Client: The target is cytidylate kinase, with this sequence: MLITISGLHGTGKSTVGRILAEKLNLDYYSTGNAFRSLAEEYTMSLEEFSKYVETHPHIDKKLDQKIVEMASQNDDLVVESLLSGYLLKNKADYTILLKAPLKTRLQRMMERDETNYQEKLEETKIREESEIARFKELYNINIIDKSLQKNTFNIIINTKNLSIEEVVTKILEIVEKKKSDTT

The starting design is a 90-residue minibinder: MTIEELVKIFDELFDKVDSREAKLPNIIIQKGNSGSSEDAKWETPKLEQAEQRLKDIFQLIREYQNGNKDEEIKEEIAYQLEILKEFLEQ

Where do they meet?

Consultant: The binder's first helix lies against target L102, K103 and Y117. A short binder strand pairs with the target's backbone at I156, and the second helix runs past charged target residues, including K99, E122, K125, E128, E129 and K146. All structures and changes in binding here are computed predictions, not measurements.

Client: Call the best design so far the parent. What does P25T do in trial 1?

Consultant: Binder P25 sits in the loop before the strand and only grazes target N158. Predicted affinity falls sharply, and the variant cannot be placed reliably on the target. So faint a contact does not explain this, though proline's rigidity may help align the strand.

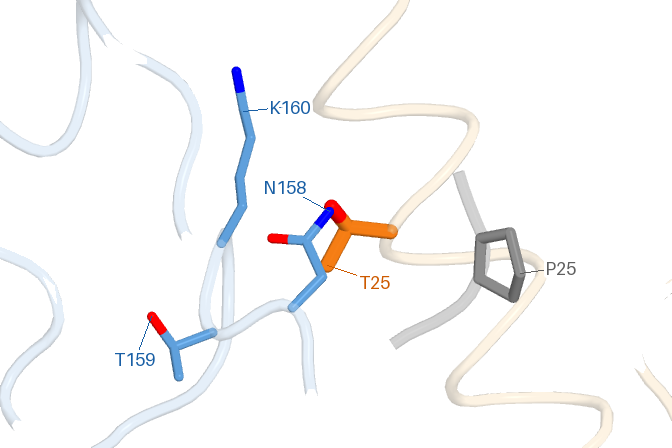
P25T is overlaid on the parent's pose near target N158, T159 and K160, with the old side chain gray, the new one orange and target residues blue. In every panel, a dashed line is a polar contact in that particular model; only those that persist from model to model count as bonds in the text.

Client: Trial 2 is F14W, in the first helix. What surrounds that position?

Consultant: Binder F14 nestles among target L102, K103, L106 and Y117. The substitution is predicted to be very harmful, leaving no dependable binding arrangement. Tryptophan is also aromatic, but its larger ring system probably overfills the space.

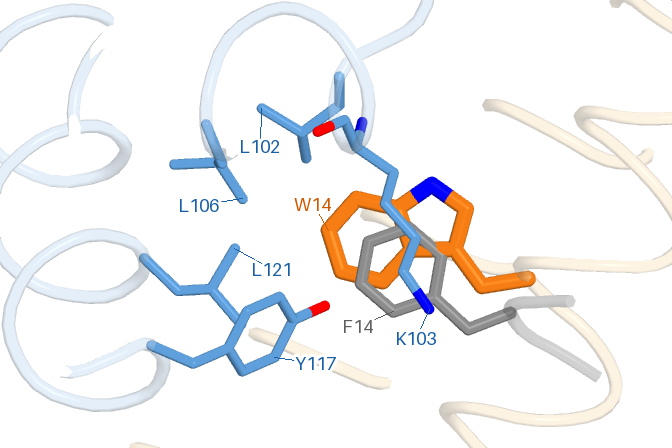
F14W is shown among target L102, K103, L106, Y117 and L121.

Client: What about D39K with E51D, both in the second helix, in trial 3?

Consultant: Binder D39 has no lasting target contact, while E51 rests against target L102 and hydrogen-bonds to its backbone. The pair is far inferior by the score, and its placement is uncertain. Aspartate may be too short to reach that backbone, but the charge reversal at 39 could also contribute.

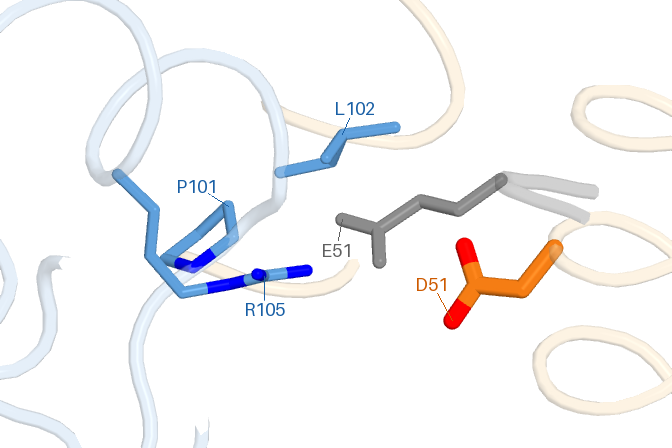
E51D is shown beside target P101, L102 and R105.

Client: Trial 4 combines F14D and Q30H. How does it fare?

Consultant: Binder F14 occupies the patch around target L102, and Q30, on the strand, touches target I174. Predicted affinity is much lower, with no trustworthy model of the complex. Burying a carboxylate among nonpolar groups is probably costly, although the histidine's share is unknown.

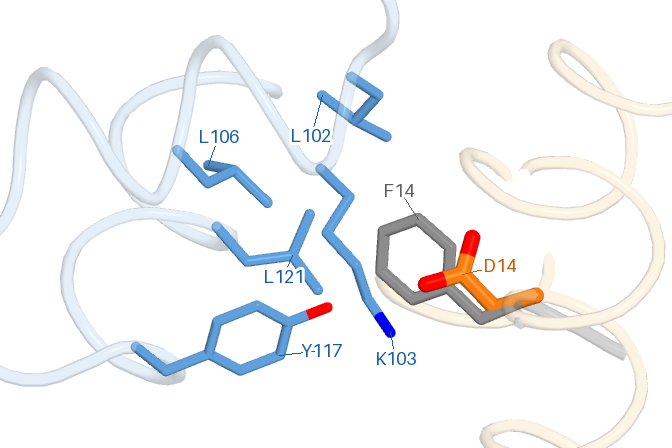
F14D is overlaid on the parent's pose among target L102, K103, L106, Y117 and L121.

Client: And D56Y in trial 5?

Consultant: Binder D56, in the second helix, forms a salt bridge with target K125 but lies near the similarly charged E129. Tyrosine is predicted to weaken binding greatly, and no clear binding mode emerges. Losing the bridge or adding bulk may outweigh any relief from repulsion.

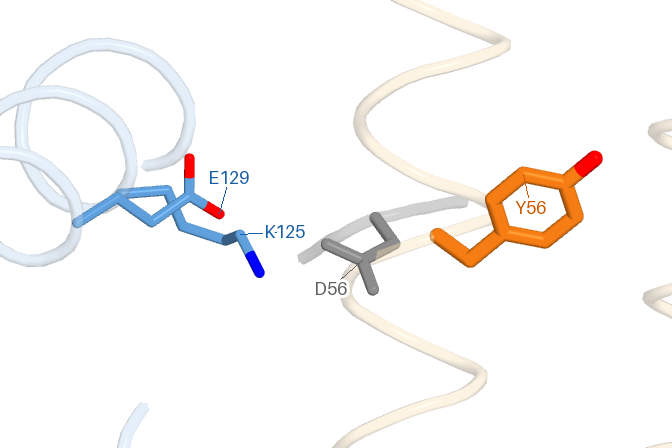
D56Y is shown with target K125 and E129.

Client: Trial 6 is F10W. Is that at the interface?

Consultant: Marginally: binder F10, in the first helix, just brushes target L121. Predicted affinity falls steeply, so the starting design remains the parent. The variant's position is unresolved, and the contacts offer no explanation; the bigger ring might disturb the binder's own packing.

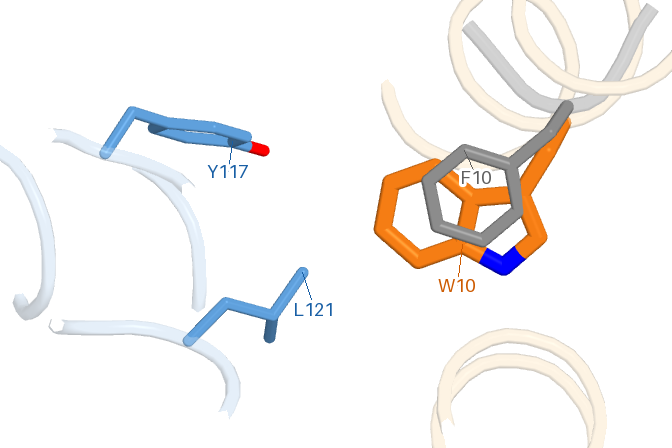
F10W is overlaid on the parent's pose near target Y117 and L121.

Client: What happens with K41F and T44F in trial 7?

Consultant: Both lie in the binder's second helix, where K41 makes no persistent target contact and T44 skims target K99. Predicted affinity rises greatly, and this variant becomes the parent. F41 lies against target K146 and K150, and F44 against K99 and N158. Binder E38 also gains a salt bridge to K150, while contacts with target L106 and K170 lapse. Lysine has a long hydrocarbon stem beneath its charge, and the rings probably benefit from covering those stems. Neither substitution can be credited alone.

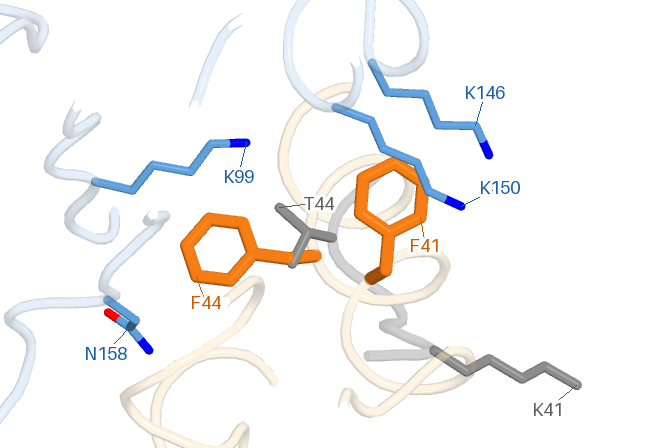
T44F and K41F are shown with target K99, K146, K150 and N158.

Client: Trial 8 adds A22D to that parent. What follows?

Consultant: Binder A22, late in the first helix, has only glancing contact with target K160 and N161. Aspartate is predicted to strengthen binding and is carried forward. D22 forms a salt bridge with K160 and a hydrogen bond with N161, and binder D18 gains a backbone hydrogen bond to K160, although the bridge from binder E38 goes. The likely benefit is a polar partner for a loop that alanine hardly engages.

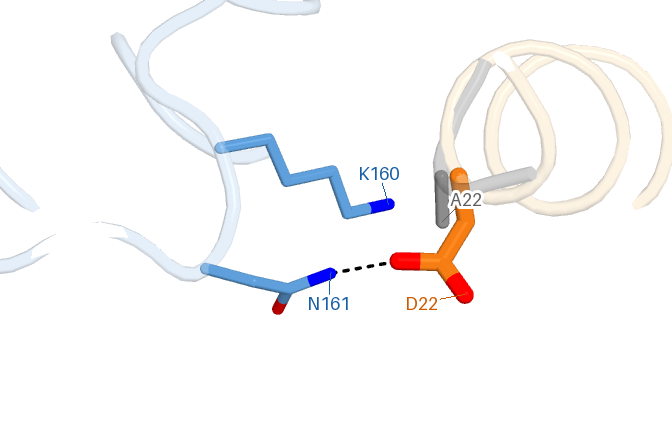
A22D is shown beside target K160 and N161.

Client: How about P45D and K55R in trial 9?

Consultant: In the second helix, binder P45 touches target K146, while K55 lies along target L102 and K125 and forms a salt bridge with E128. The pair is predicted to be harmless but no help, so the parent stays. D45 still touches K146. R55 keeps the lysine's partners, reaches target L121 and hydrogen-bonds to T124, but approaches the positive R105. With other contacts also shifting, gains and losses may cancel.

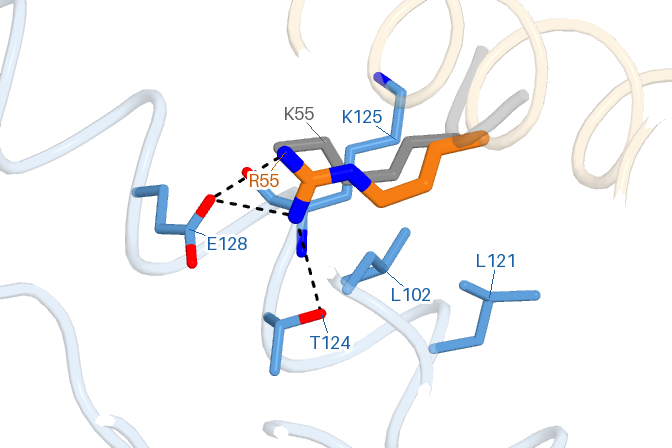
K55R is shown among target L102, L121, T124, K125 and E128.

Client: Trial 10 is Q52E. What does the glutamine do?

Consultant: Binder Q52, in the second helix, hydrogen-bonds to target E129. With glutamate, predicted affinity is lower, and the substitution is dropped. E52 sits near the target's negative E128 and E129, so a hydrogen bond apparently gives way to repulsion.

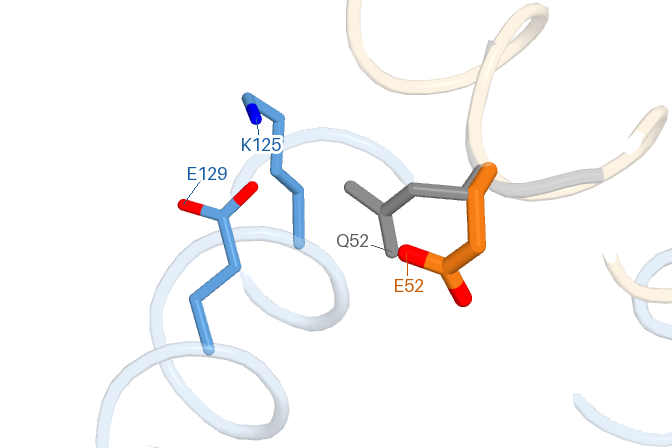
Q52E is shown with target K125 and E129.

Client: And Q30M with K55I in trial 11?

Consultant: Binder Q30 contacts target I174, and K55 supplies the salt bridge to target E128. This variant is far inferior to the parent by the score. M30 still meets I174, and I55 touches target L102, L121 and K125, but the bridge disappears, and binder F14 loses target L102 and L106. Removing the positive charge is a plausible cause, though neither substitution is tested alone.

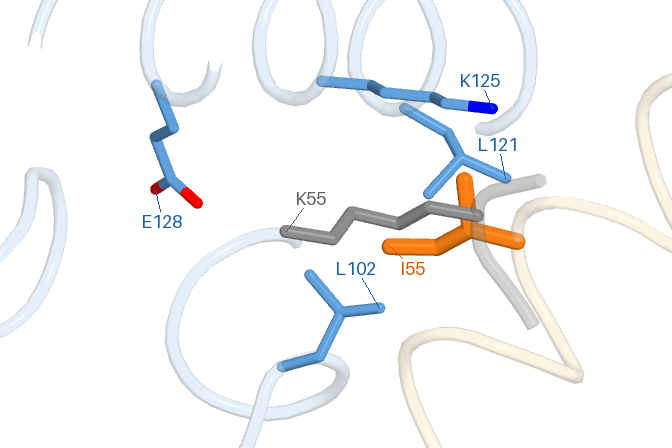
K55I is shown among target L102, L121, K125 and E128.

Client: Trial 12 pairs F41M with R62L. What is the prediction?

Consultant: Binder F41 covers target K146 and K150; farther along the same helix, R62 hydrogen-bonds to target Q118 and forms a salt bridge with E122. Together the substitutions are predicted to weaken binding severely. M41 retains both lysines and adds target I156, whereas L62 merely rests against E122. The lost polar bonds may be responsible, as may the missing ring.

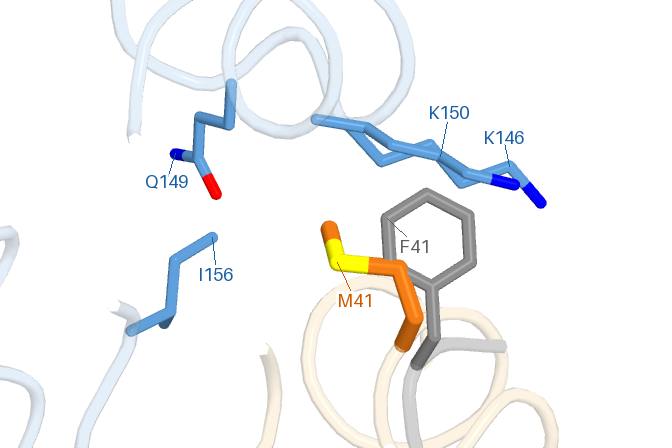
F41M is shown with target K146, Q149, K150 and I156.

Client: What do D56L and R62G do in trial 13?

Consultant: They replace the binder's salt-bridge partners for target K125 and E122, respectively. Predicted affinity is far lower, and the binder finds no convincing position. Neither new residue can pair charges, and glycine may also loosen the helix, but these effects cannot be separated.

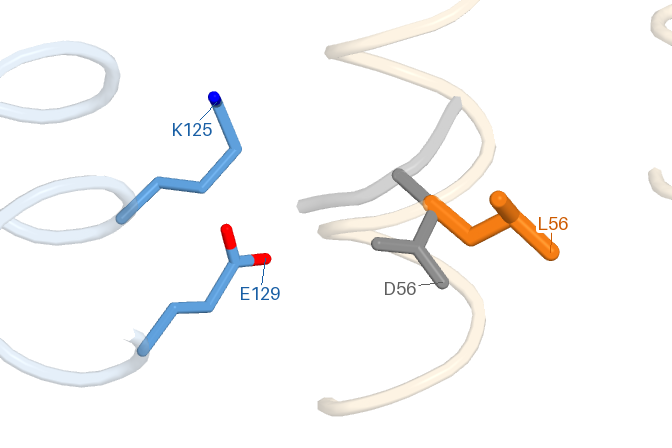
D56L is shown beside target K125 and E129.

Client: Trial 14 brings E21Y and W42N. Where do they sit?

Consultant: Binder E21, in the first helix, touches target P101, and W42, in the second, leans on target K146. The pair is predicted to be helpful and joins the parent. Y21 lies against P101, and N42 hydrogen-bonds to K146, while binder D22 loses its close packing with target K160. Aromatic rings often stack well on proline, and an amide suits lysine's charged tip, so either could account for the gain.

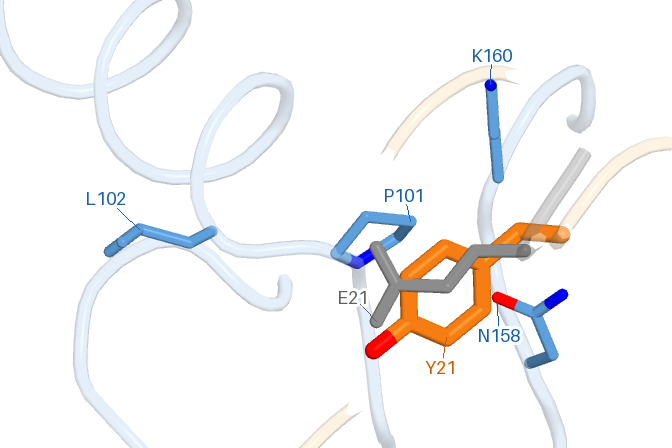
E21Y is shown with target P101, L102, N158 and K160.

Client: What comes of N42V and E48Q in trial 15?

Consultant: Binder N42 has that hydrogen bond to target K146, and E48, on the same helix, forms a salt bridge with target K99. Predicted affinity is essentially unchanged, and the parent is retained. V42 and Q48 scarcely reach those lysines, which suggests that these polar bonds add little overall, perhaps because water competes for them.

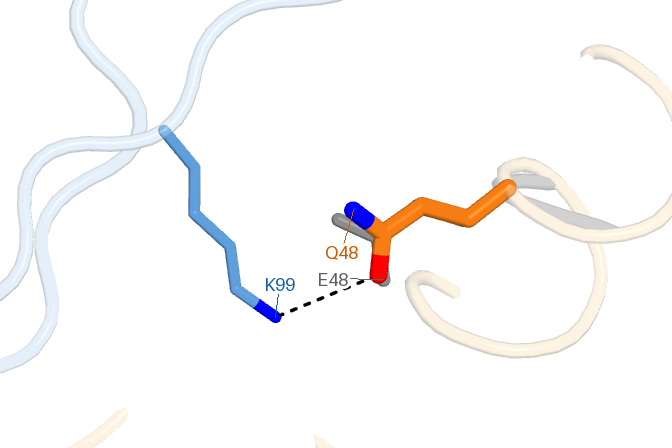
E48Q is shown beside target K99.

Client: And R62H in trial 16?

Consultant: Binder R62 still engages target Q118 and E122. Predicted affinity falls with histidine, so arginine stays. H62 touches and hydrogen-bonds to E122, but the salt bridge and the bond to Q118 are gone, and binder F10 loses contact with target L121. A shorter, mostly neutral side chain probably replaces arginine only in part.

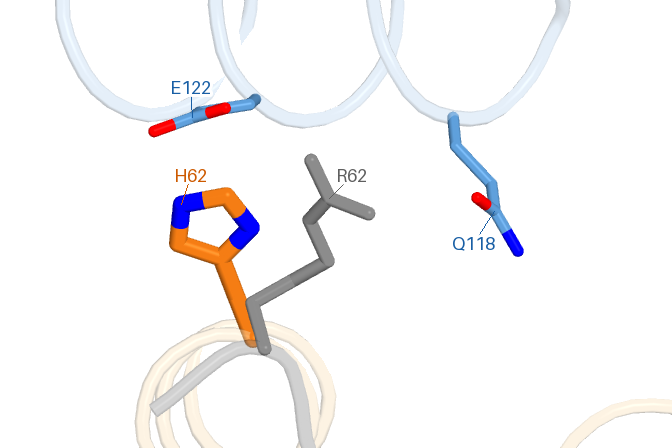
R62H is shown with target Q118 and E122.

Client: Which design ranks highest overall?

Consultant: The one from trial 14, far superior to the start by the score and with a confidently modelled interface. It carries E21Y, A22D, K41F, W42N and T44F: MTIEELVKIFDELFDKVDSRYDKLPNIIIQKGNSGSSEDAFNEFPKLEQAEQRLKDIFQLIREYQNGNKDEEIKEEIAYQLEILKEFLEQ

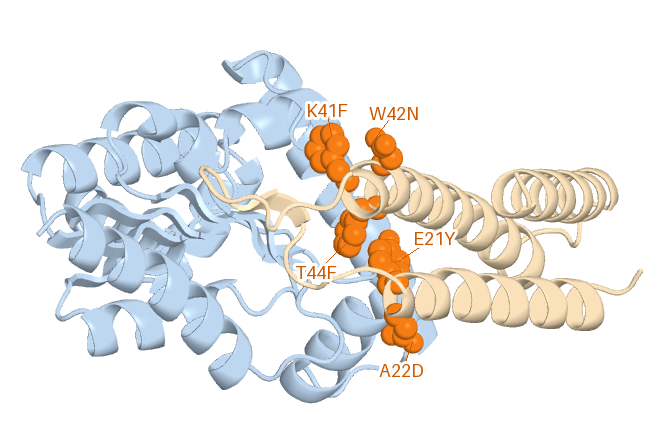
The final complex shows the target in pale blue and the binder in pale orange, with side chains that differ from the start as orange spheres.

Client: So what does this target want from a binder?

Consultant: The predictions favor a strand paired with target I156 through binder I28 and I29, supported by well-fitted aromatic rings. Binder F14 fills the patch at target L102 and Y117, while F41 and F44, supported as a pair, cover target K146, K150 and K99. Binder Y21 against target P101 and N42 at target K146 are likewise favored together.

Around these, the predictions favor complementary polar groups: an acid at binder 22 for target K160, a neutral amide at 52 for target E129, and arginine at 62 for target E122. They also support keeping aspartate at 56 for target K125 and, less directly, a long positive side chain at 55 for target E128.

They argue against tryptophan at binder 10 or 14, threonine in place of P25, and an acid at 52. From paired substitutions only, they also caution against aspartate at 14 or 51 and nonpolar replacements at 55 or 62.